Substitutions in a minibinder directed at a cupin domain-containing protein

The target was a cupin domain-containing protein from Pseudomonadota.

Target sequence: MAIPHTHPGQPVDIAAAVAAGALSATALFKSRDLEVIRLLIPAGKGLPPHRVPGEITVQCVSGQIEIGLDGESAQLAPGQLLYLTGDAMHSVLAITDACALVTIALQAPSTVL

Starting binder sequence: QHFAFAADASDYQILIAKQMLKEFLEDNGLDAEDLTPEEFKEILEENLGFEFEDEEDFEEFLEEFREYLEENQ

Structure prediction before any mutation:
């Protein structure tokens, strides 16, 4: 059962098992400035090359993940985290069934100092 | 009445929804060209748990999904 959203100050369990060979995602929370998503990715599946405006981290919670970068790749094992700048093209591939935590910085609309 | 989670979805959640829909079609042997918009909406809402607040948001998602399929074939 996915936890719909955590409240500030309340801990949430991140680790979960991949079910039934299907990619799934749970938004653990989304605030004005941050979104945190748990991805459950069956071996051999993932996300194709893509980019978003905000900065991202991808943390491997369990399993093995390959992050495709511009002409290269990075391997993530449990306990490792990868940082990507805004608009950086990347792809995600689970080498084994994997759980990843994705944190996304959301761009605020038109804040000019 | 259900509020559409897709209306609050980030770009990353929308990407995930497109990939989940693509995998659903492949896993069930369905061809996107053979499905009506109503059938797409049923899959997204009933099988994948995505809801759309209005028809414009759904129509925009479906256009983007068709482009997504072309880019990732």
């Amino acid at each position: 059962m996915a936890i719909p959203h955590t409240h500030p100050g309340q801990p949430v369990d991140i680790a979960a098992a991949v079910a039934a060979g299907a990619l799934s995602a749970t938004a653990l929370f989304k605030s004005r400035d941050l979104e945190v998503i748990r991805l459950l990715i069956p071996a051999g599946k993932g996300l194709p090359p893509h980019r978003v405006p905000g900065e991202i981290t991808v943390q491997c919670v369990s399993g093995q993940i390959e992050i495709g970068l511009d002409g290269e790749s990075a391997q993530l094992a449990p306990g490792q985290l990868l940082y990507l700048t805004g608009d950086a093209m990347h792809s995600v591939l689970a080498i084994t069934d994997a759980c990843a935590l994705v944190t996304i910085a959301l761009q605020a609309p038109s804040t000019v100092l | 009445q259900h509020f559409a989670f897709a209306a609050d979805a980030s770009d990353y959640q929308i990407l995930i929804a497109k990939q989940m829909l693509k995998e659903f079609l492949e896993d069930n042997g369905l061809d996107a060209e053979d499905l009506t918009p109503e059938e797409f909406k049923e899959i997204l809402e009933e099988n994948l748990g995505f809801e759309f607040e209005d028809e414009e948001d759904f129509e925009e998602f479906l256009e983007e999904f068709r482009e997504y399929l072309e880019e990732n074939q």

All structures and effects on binding described here were computed, and none was measured.

Round 1. The Gln13Glu/Gly49Asp variant was predicted to bind the target better than the starting design, its parent. In helix 1 of the binder, Gln13 had rested against target Glu35. Glu13 kept that contact and added a salt bridge to target Lys30, which may have outweighed the repulsion between the two glutamates. Loop residue Asp49 only grazed target Met1, and binder Asp11 gained contact with target Val52. Both substitutions were carried forward, their separate effects unresolved.

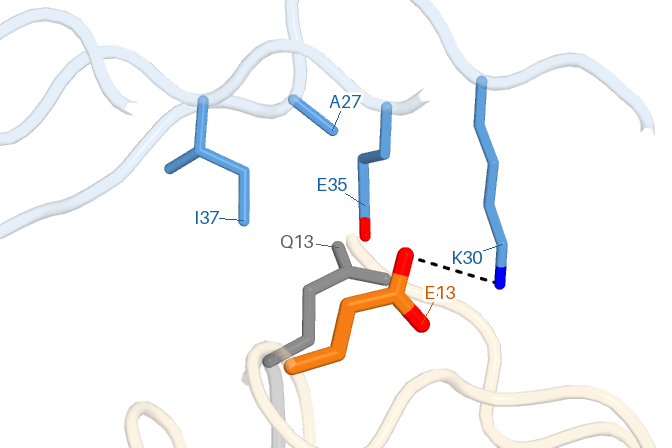
Gln13Glu near target Ala27, Lys30, Glu35 and Ile37, with the old side chain in gray, the new one in orange and target residues in blue. Dashes in these pictures mark polar contacts in a single prediction; the description keeps to bonds found in a majority of the models.

Round 2. With Ala9Pro/Gln19Asn introduced, predicted affinity fell. Binder loop position 9 only brushed target Lys30 with either residue. The shorter Asn19 still lay against target Leu47 and added a hydrogen bond to the backbone of target Gly46. However, binder Asp11, Leu15 and Ile16 lost contact with target Val52, Leu47 and Leu39, respectively, suggesting that the new bond did not compensate for looser packing. The parent was retained.

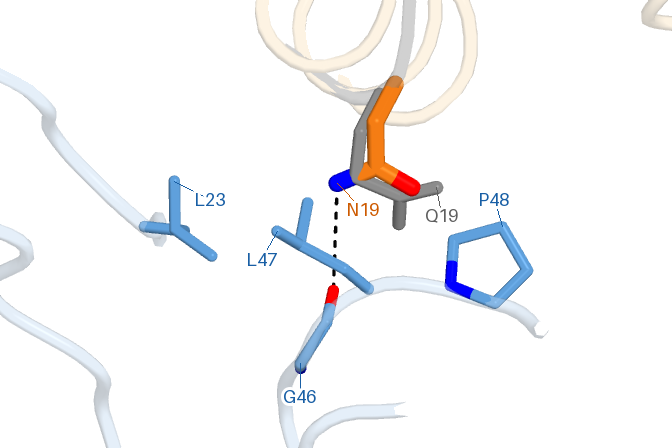
Gln19Asn near target Leu23, Gly46, Leu47 and Pro48.

Round 3. Leu15Ala/Glu23Arg, when placed in the parent, shifted predicted binding sharply for the worse. Binder Leu15 had covered target Leu47 and His50, and Glu23 had hydrogen-bonded to the backbone of target Leu23. The variant could not be placed reliably on the target. Lost hydrophobic surface and a positive charge near target Lys45 were both plausible causes, and the pair was rejected.

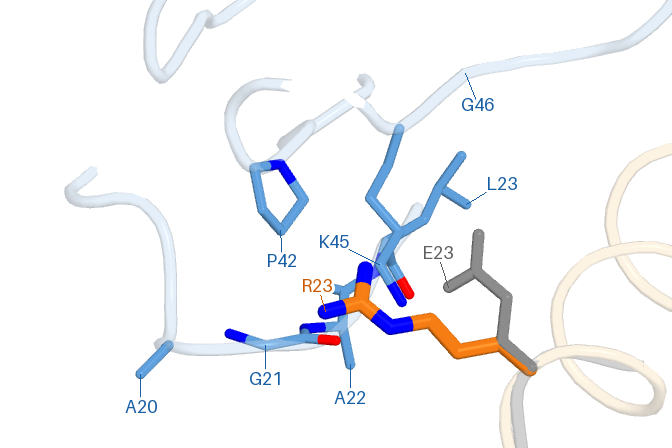
Glu23Arg, with the variant laid onto the parent's pose, near target Gly21, Ala22, Leu23, Lys45 and Gly46.

Round 4. The Gln1Asp/Phe3Thr variant was predicted to bind about as well as the parent. In the binder's N-terminal loop, Gln1 had touched target Ile3, and Phe3 had lain across target Ala25, Thr26 and Ala27. Neither replacement made a lasting contact, so this packing appeared dispensable. The parent was kept.

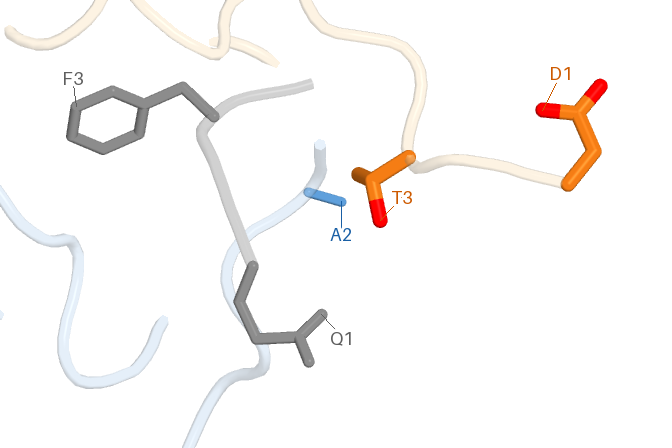
Phe3Thr and Gln1Asp with target Ala2, the old binder laid onto the new pose.

Round 5. With Glu23Tyr introduced, computed affinity rose. Binder Glu23, in helix 1, had offered a hydrogen bond to the backbone of target Leu23. Tyr23 instead packed against target Leu23 and Lys45 and hydrogen-bonded to the backbone of target Gly46. Binder Leu15 and Gln19 also gained contact with target Pro48. Tyrosine probably suited the site because its ring could cover nonpolar carbon while its hydroxyl reached a polar partner. This variant became the parent.

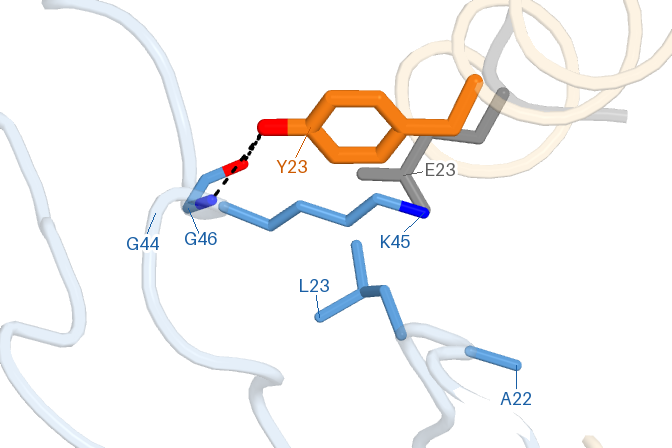
Glu23Tyr near target Ala22, Leu23, Gly44, Lys45 and Gly46.

Round 6. Phe5Leu/Glu51Asp left modelled binding about where it was. Binder loop position 5 had no stable contact with either side chain. Shortening Glu51 to aspartate removed a hydrogen bond to the backbone of target Met1, a bond to a chain end that apparently contributed little. Neither substitution was kept.

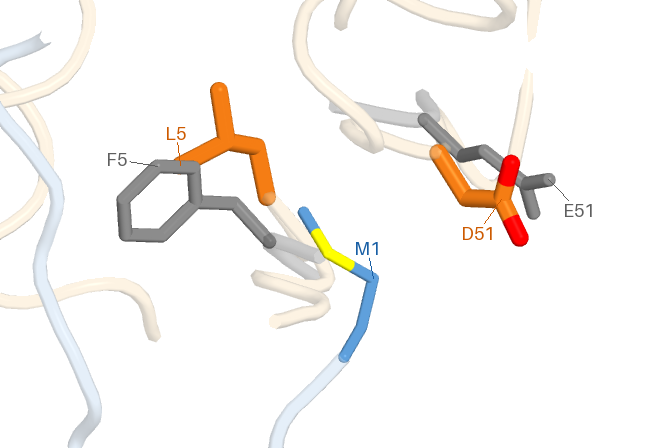
Glu51Asp and Phe5Leu with target Met1.

Round 7. The Phe3Tyr/Phe5Tyr/Leu15Val variant was predicted to bind better than the parent. Tyr3 gave up the contacts of Phe3 with target Ala25, Thr26, Ala27 and Ile37, while Tyr5 newly touched target Ala2. The smaller Val15 kept target His50 but not Pro48. The binder shifted, so that its Asn47 formed a main-chain hydrogen bond with target Ala25 and its Leu48 settled against target Ser24 and Ala25, while its Asn72 left target Pro48. The gain may have come from this repositioning, but no single substitution could be credited. All three were carried forward.

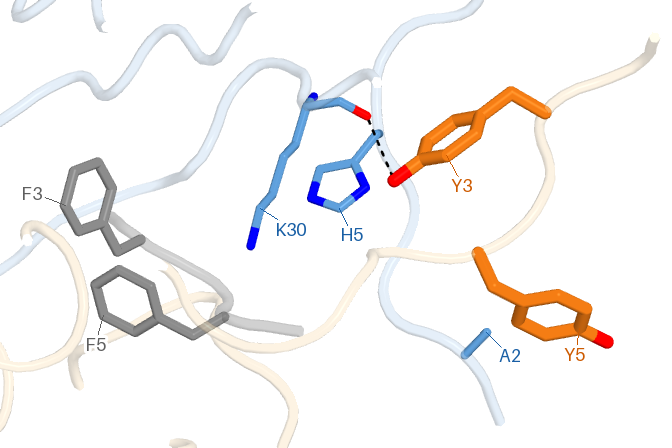
Phe3Tyr and Phe5Tyr near target Ala2, His5 and Lys30, the old binder laid onto the new pose.

Round 8. With Asp8Glu/Tyr12Lys/Glu13Gln introduced, predicted affinity declined. Binder Glu8 preserved the backbone hydrogen bond to target Lys30. Lys12 retained the hydrogen bonds of Tyr12 to target His50 and His90 but lost its packing against target Leu47 and Val102. Gln13 exchanged the salt bridge to target Lys30 for a hydrogen bond to target Glu35. A flexible, charged lysine probably filled the largely hydrophobic pocket less well than a ring, although the lost salt bridge may also have mattered. The parent was retained.

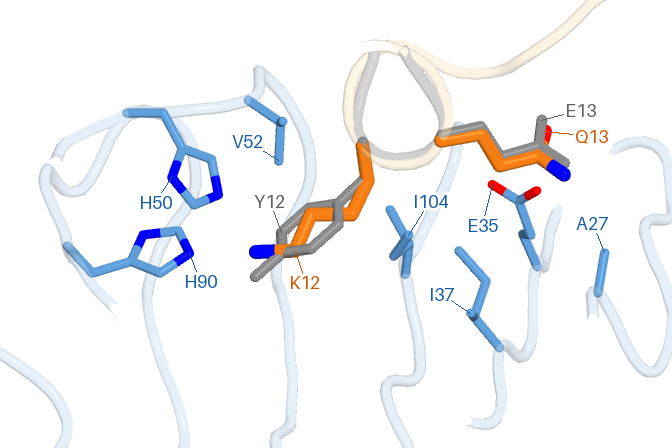
Tyr12Lys and Glu13Gln near target Glu35, Ile37, His50, Val52, His90 and Ile104.

Round 9. Ala17Lys, when placed in the parent, left predicted binding essentially unchanged. Neither residue at this helix 1 position engaged the target. Binder Asn47 and Leu48 lost their contacts around target Ala25, while binder Gln19, Met20 and Asp49 picked up target Leu23, Ser24 and Met1, respectively. These peripheral contacts thus seemed interchangeable. The substitution was not kept.

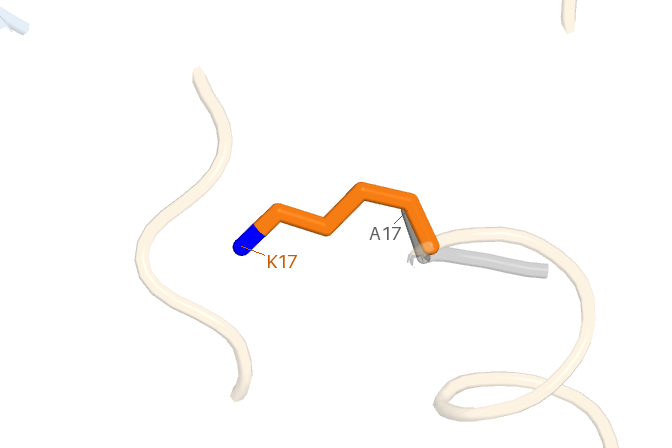
Ala17Lys, with no target residue close enough to be drawn.

Round 10. The Gln1Asn variant was expected to bind about as well as the parent. The binder's first residue had no persistent contact before or after, consistent with a terminus indifferent to the length of its amide side chain. The parent was kept.

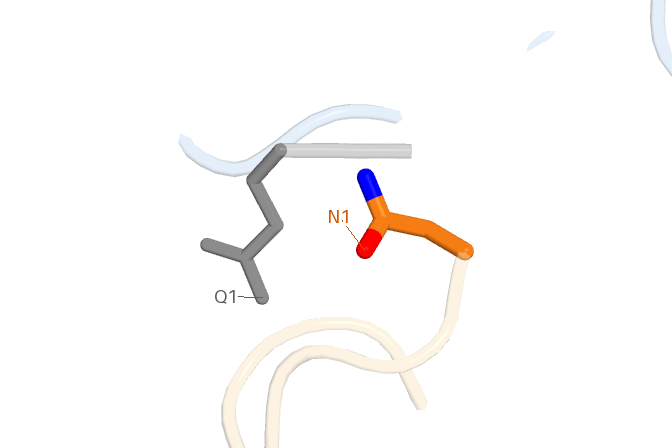
Gln1Asn, the old binder laid onto the new pose, with no target residue near enough to be drawn.

Round 11. With Ala4Lys/Ala9Arg/Phe50Leu introduced in the binder's loops, computed affinity held steady. Lys4 stayed clear of the target, Arg9 merely skimmed target Lys30 as alanine had, and Leu50 lost the packing of Phe50 against target Ala25 and Ala27. The binder moved, releasing its Asn47 and Leu48 from the target while its Gln19 and Asn72 reached target Leu23 and Pro48. The Phe50 contacts therefore appeared replaceable. None of the substitutions was adopted.

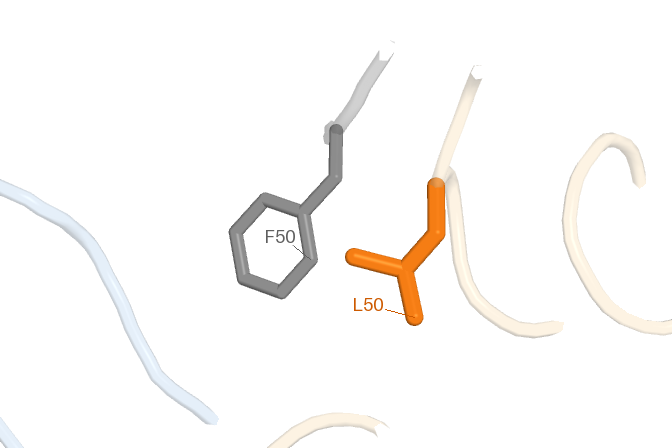
Phe50Leu, the old binder laid onto the new pose, with no target residue within drawing range.

Round 12. Ile16Ala shifted predicted binding strongly in the unfavorable direction. From helix 1, binder Ile16 had filled a hydrophobic patch formed by target Ala25, Ile37, Leu39 and Leu47. Ala16 made only glancing contact with target Leu23, Ala25 and Leu47. The pose changed, and binder Asn47 and Leu48 lost their hold. A methyl group was probably too small to cover the patch, which marked Ile16 as an anchor. It was retained.

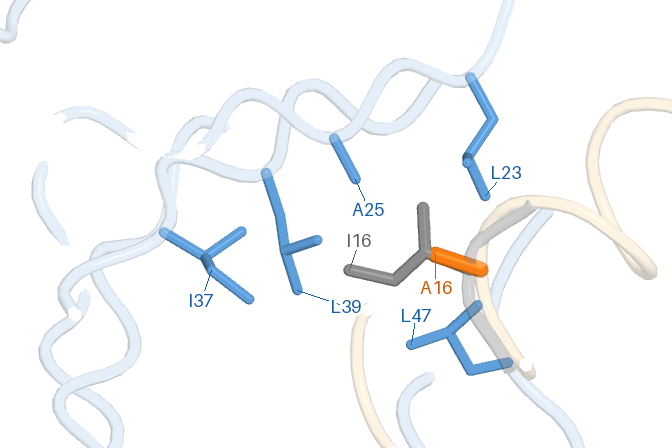
Ile16Ala near target Leu23, Ala25, Ile37, Leu39 and Leu47.

Round 13. The Ala6Asn/Glu13His/Ile16Tyr variant was predicted to bind far worse than the parent. Binder Asn6 grazed target His5, and His13 abandoned target Lys30 and Glu35 to pack against target Ala25 and hydrogen-bond to its backbone. Tyr16 touched the same residues as Ile16, but the binder shifted, and its Tyr12 lost both contact with target Leu47 and the hydrogen bond to target His50. The bulky ring at position 16 may have displaced the helix, though its effect could not be separated from loss of the salt bridge. The variant was discarded.

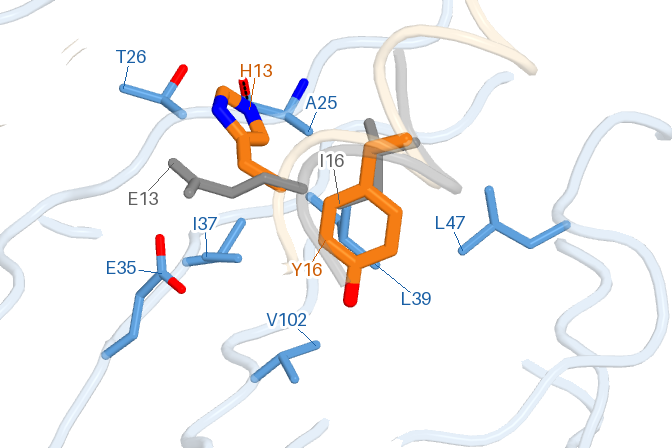
Ile16Tyr and Glu13His near target Ala25, Glu35, Ile37, Leu39, Leu47 and Val102.

Round 14. With Asp8Gly/Ile16Ala/Met20Glu introduced, predicted affinity fell steeply. Binder Gly8 lacked the backbone hydrogen bond to target Lys30, and Ala16 again left the hydrophobic patch largely uncovered. Glu20 still met target Leu23, but placed a carboxylate where methionine had offered a nonpolar surface. Ile16Ala alone had caused a large predicted loss and could have accounted for this one. The parent was kept.

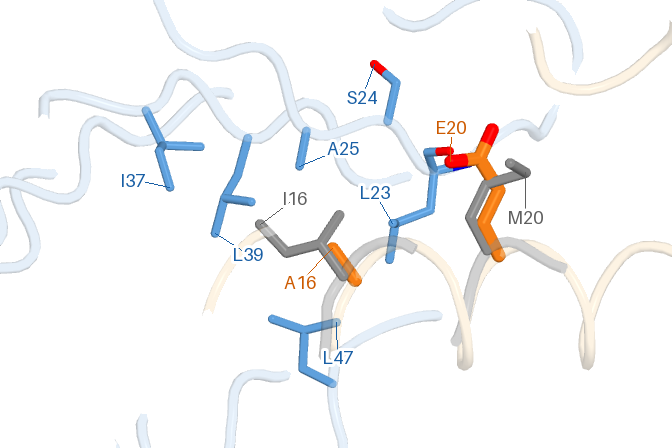
Ile16Ala and Met20Glu near target Leu23, Ser24, Ala25, Ile37, Leu39 and Leu47.

Round 15. Asp8Gly/Ile16Ala, when placed in the parent, shifted modelled binding unfavorably. Binder Gly8 kept the backbone hydrogen bond to target Lys30, while Ala16 only brushed target Ala25 and Leu47. The pose moved, and binder Tyr12 lost its hydrogen bond to target His90. The decline was milder than in round 14, suggesting that Met20Glu had carried a cost there. The contacts did not explain why it was also milder than with Ile16Ala alone. The pair was rejected.

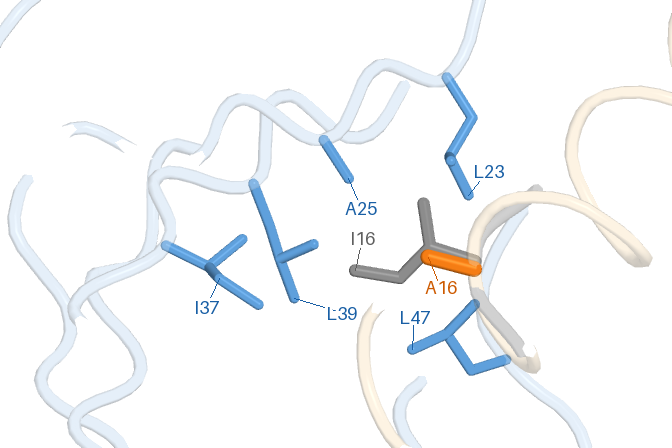
Ile16Ala with target Leu23, Ala25, Ile37, Leu39 and Leu47.

Round 16. The Tyr12Phe variant was predicted to bind worse than the parent. Binder Phe12 retained packing against target Leu47, His50, Val52, Val102 and Ile104 and added Ile37, but without a hydroxyl it could not hydrogen-bond to target His50 or His90. Together with Lys12 in round 8, which had kept those bonds but lost packing, this suggested that the pocket favored both ring and hydroxyl. Tyr12 was retained.

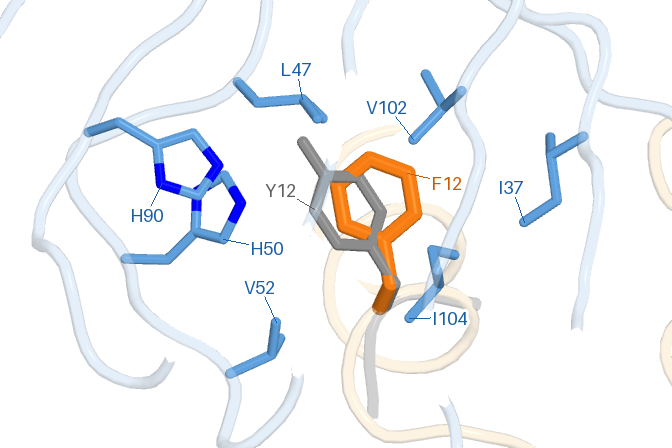
Tyr12Phe near target Ile37, Leu47, His50, Val52, His90, Val102 and Ile104.

Round 17. With Gln1Asn/Tyr12Phe introduced, computed affinity dropped. Binder Asn1 remained away from the target, and Phe12 again packed in the pocket without bonding to the target histidines. Since Gln1Asn alone had been neutral, the missing hydroxyl was the likely cause. The parent was kept.

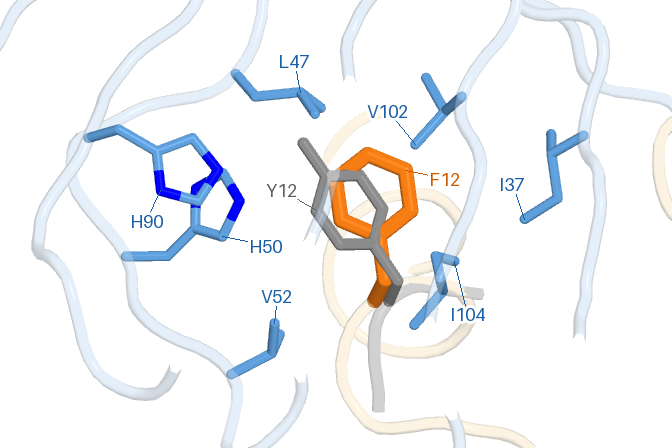
Tyr12Phe with target Ile37, Leu47, His50, Val52, His90, Val102 and Ile104.

Round 18. Ile16Gln/Tyr23Lys/Asp49Glu shifted predicted binding markedly for the worse. In the parent, Ile16 and Tyr23 had packed against the target, and Asp49 had touched target Thr26 and formed a main-chain hydrogen bond with target Ala25. No reliable bound arrangement emerged for the variant. A polar amide on the hydrophobic patch and a lysine beside target Lys45 were both plausible liabilities, but neither was isolated. The variant was discarded.

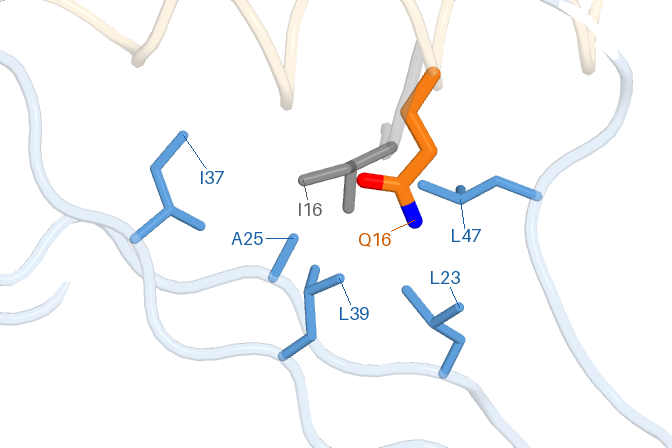
Ile16Gln near target Leu23, Ala25, Ile37, Leu39 and Leu47.

Round 19. The Tyr23Gln/Leu48Ile variant was predicted to bind worse than the parent. Binder Gln23 kept the partners of Tyr23, adding contact with target Ala22 and a hydrogen bond to the backbone of target Leu23. Ile48 scarcely reached target Ala25, whereas Leu48 had packed against it and Ser24. Loss of the ring's broad surface or the weaker loop packing may have been responsible, and the extra hydrogen bond did not appear to compensate. The parent was retained.

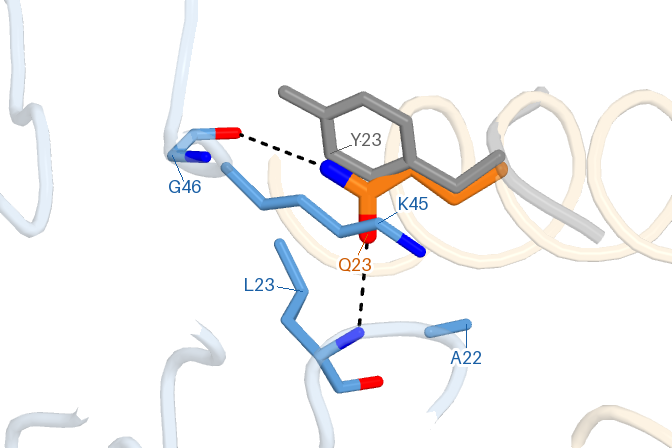
Tyr23Gln near target Ala22, Leu23, Lys45 and Gly46.

The best design overall was the round 7 variant, which carried Phe3Tyr/Phe5Tyr/Gln13Glu/Leu15Val/Glu23Tyr/Gly49Asp. It was predicted to bind far better than the starting design, and its interface was modelled with confidence.

Final binder sequence: QHYAYAADASDYEIVIAKQMLKYFLEDNGLDAEDLTPEEFKEILEENLDFEFEDEEDFEEFLEEFREYLEENQ

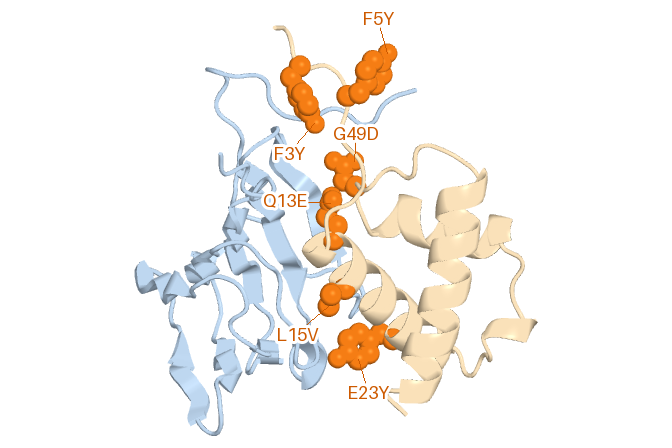
The final complex, with the target in pale blue, the binder in pale orange and side chains that differ from the start as orange spheres.

The predictions favored an interface carried by helix 1 of the binder, with the clearest evidence at three positions. Position 12 called for tyrosine, with its ring among target Leu47, Val52, Val102 and Ile104 and its hydroxyl bonded to target His50 and His90. Position 16 called for a medium-sized hydrophobic side chain, such as isoleucine, over target Ala25, Ile37, Leu39 and Leu47. At position 23, tyrosine was preferred to glutamate for covering target Leu23 and Lys45 while bonding to the Gly46 backbone. Evidence from combined substitutions also supported glutamate at binder position 13, opposite target Lys30, and nonpolar residues at 15 and 20, against target His50 and Leu23. Binder positions 1, 4 and 17 tolerated the changes tried, and the contacts of binder residues 47 to 50 around target Ala25 appeared partly replaceable.

The predictions argued most directly against removing the hydroxyl at binder position 12 or truncating position 16. Lysine at 12, tyrosine or glutamine at 16, alanine at 15, glutamate at 20 and a positive charge at 23 also appeared best avoided, although each was tested only alongside other substitutions.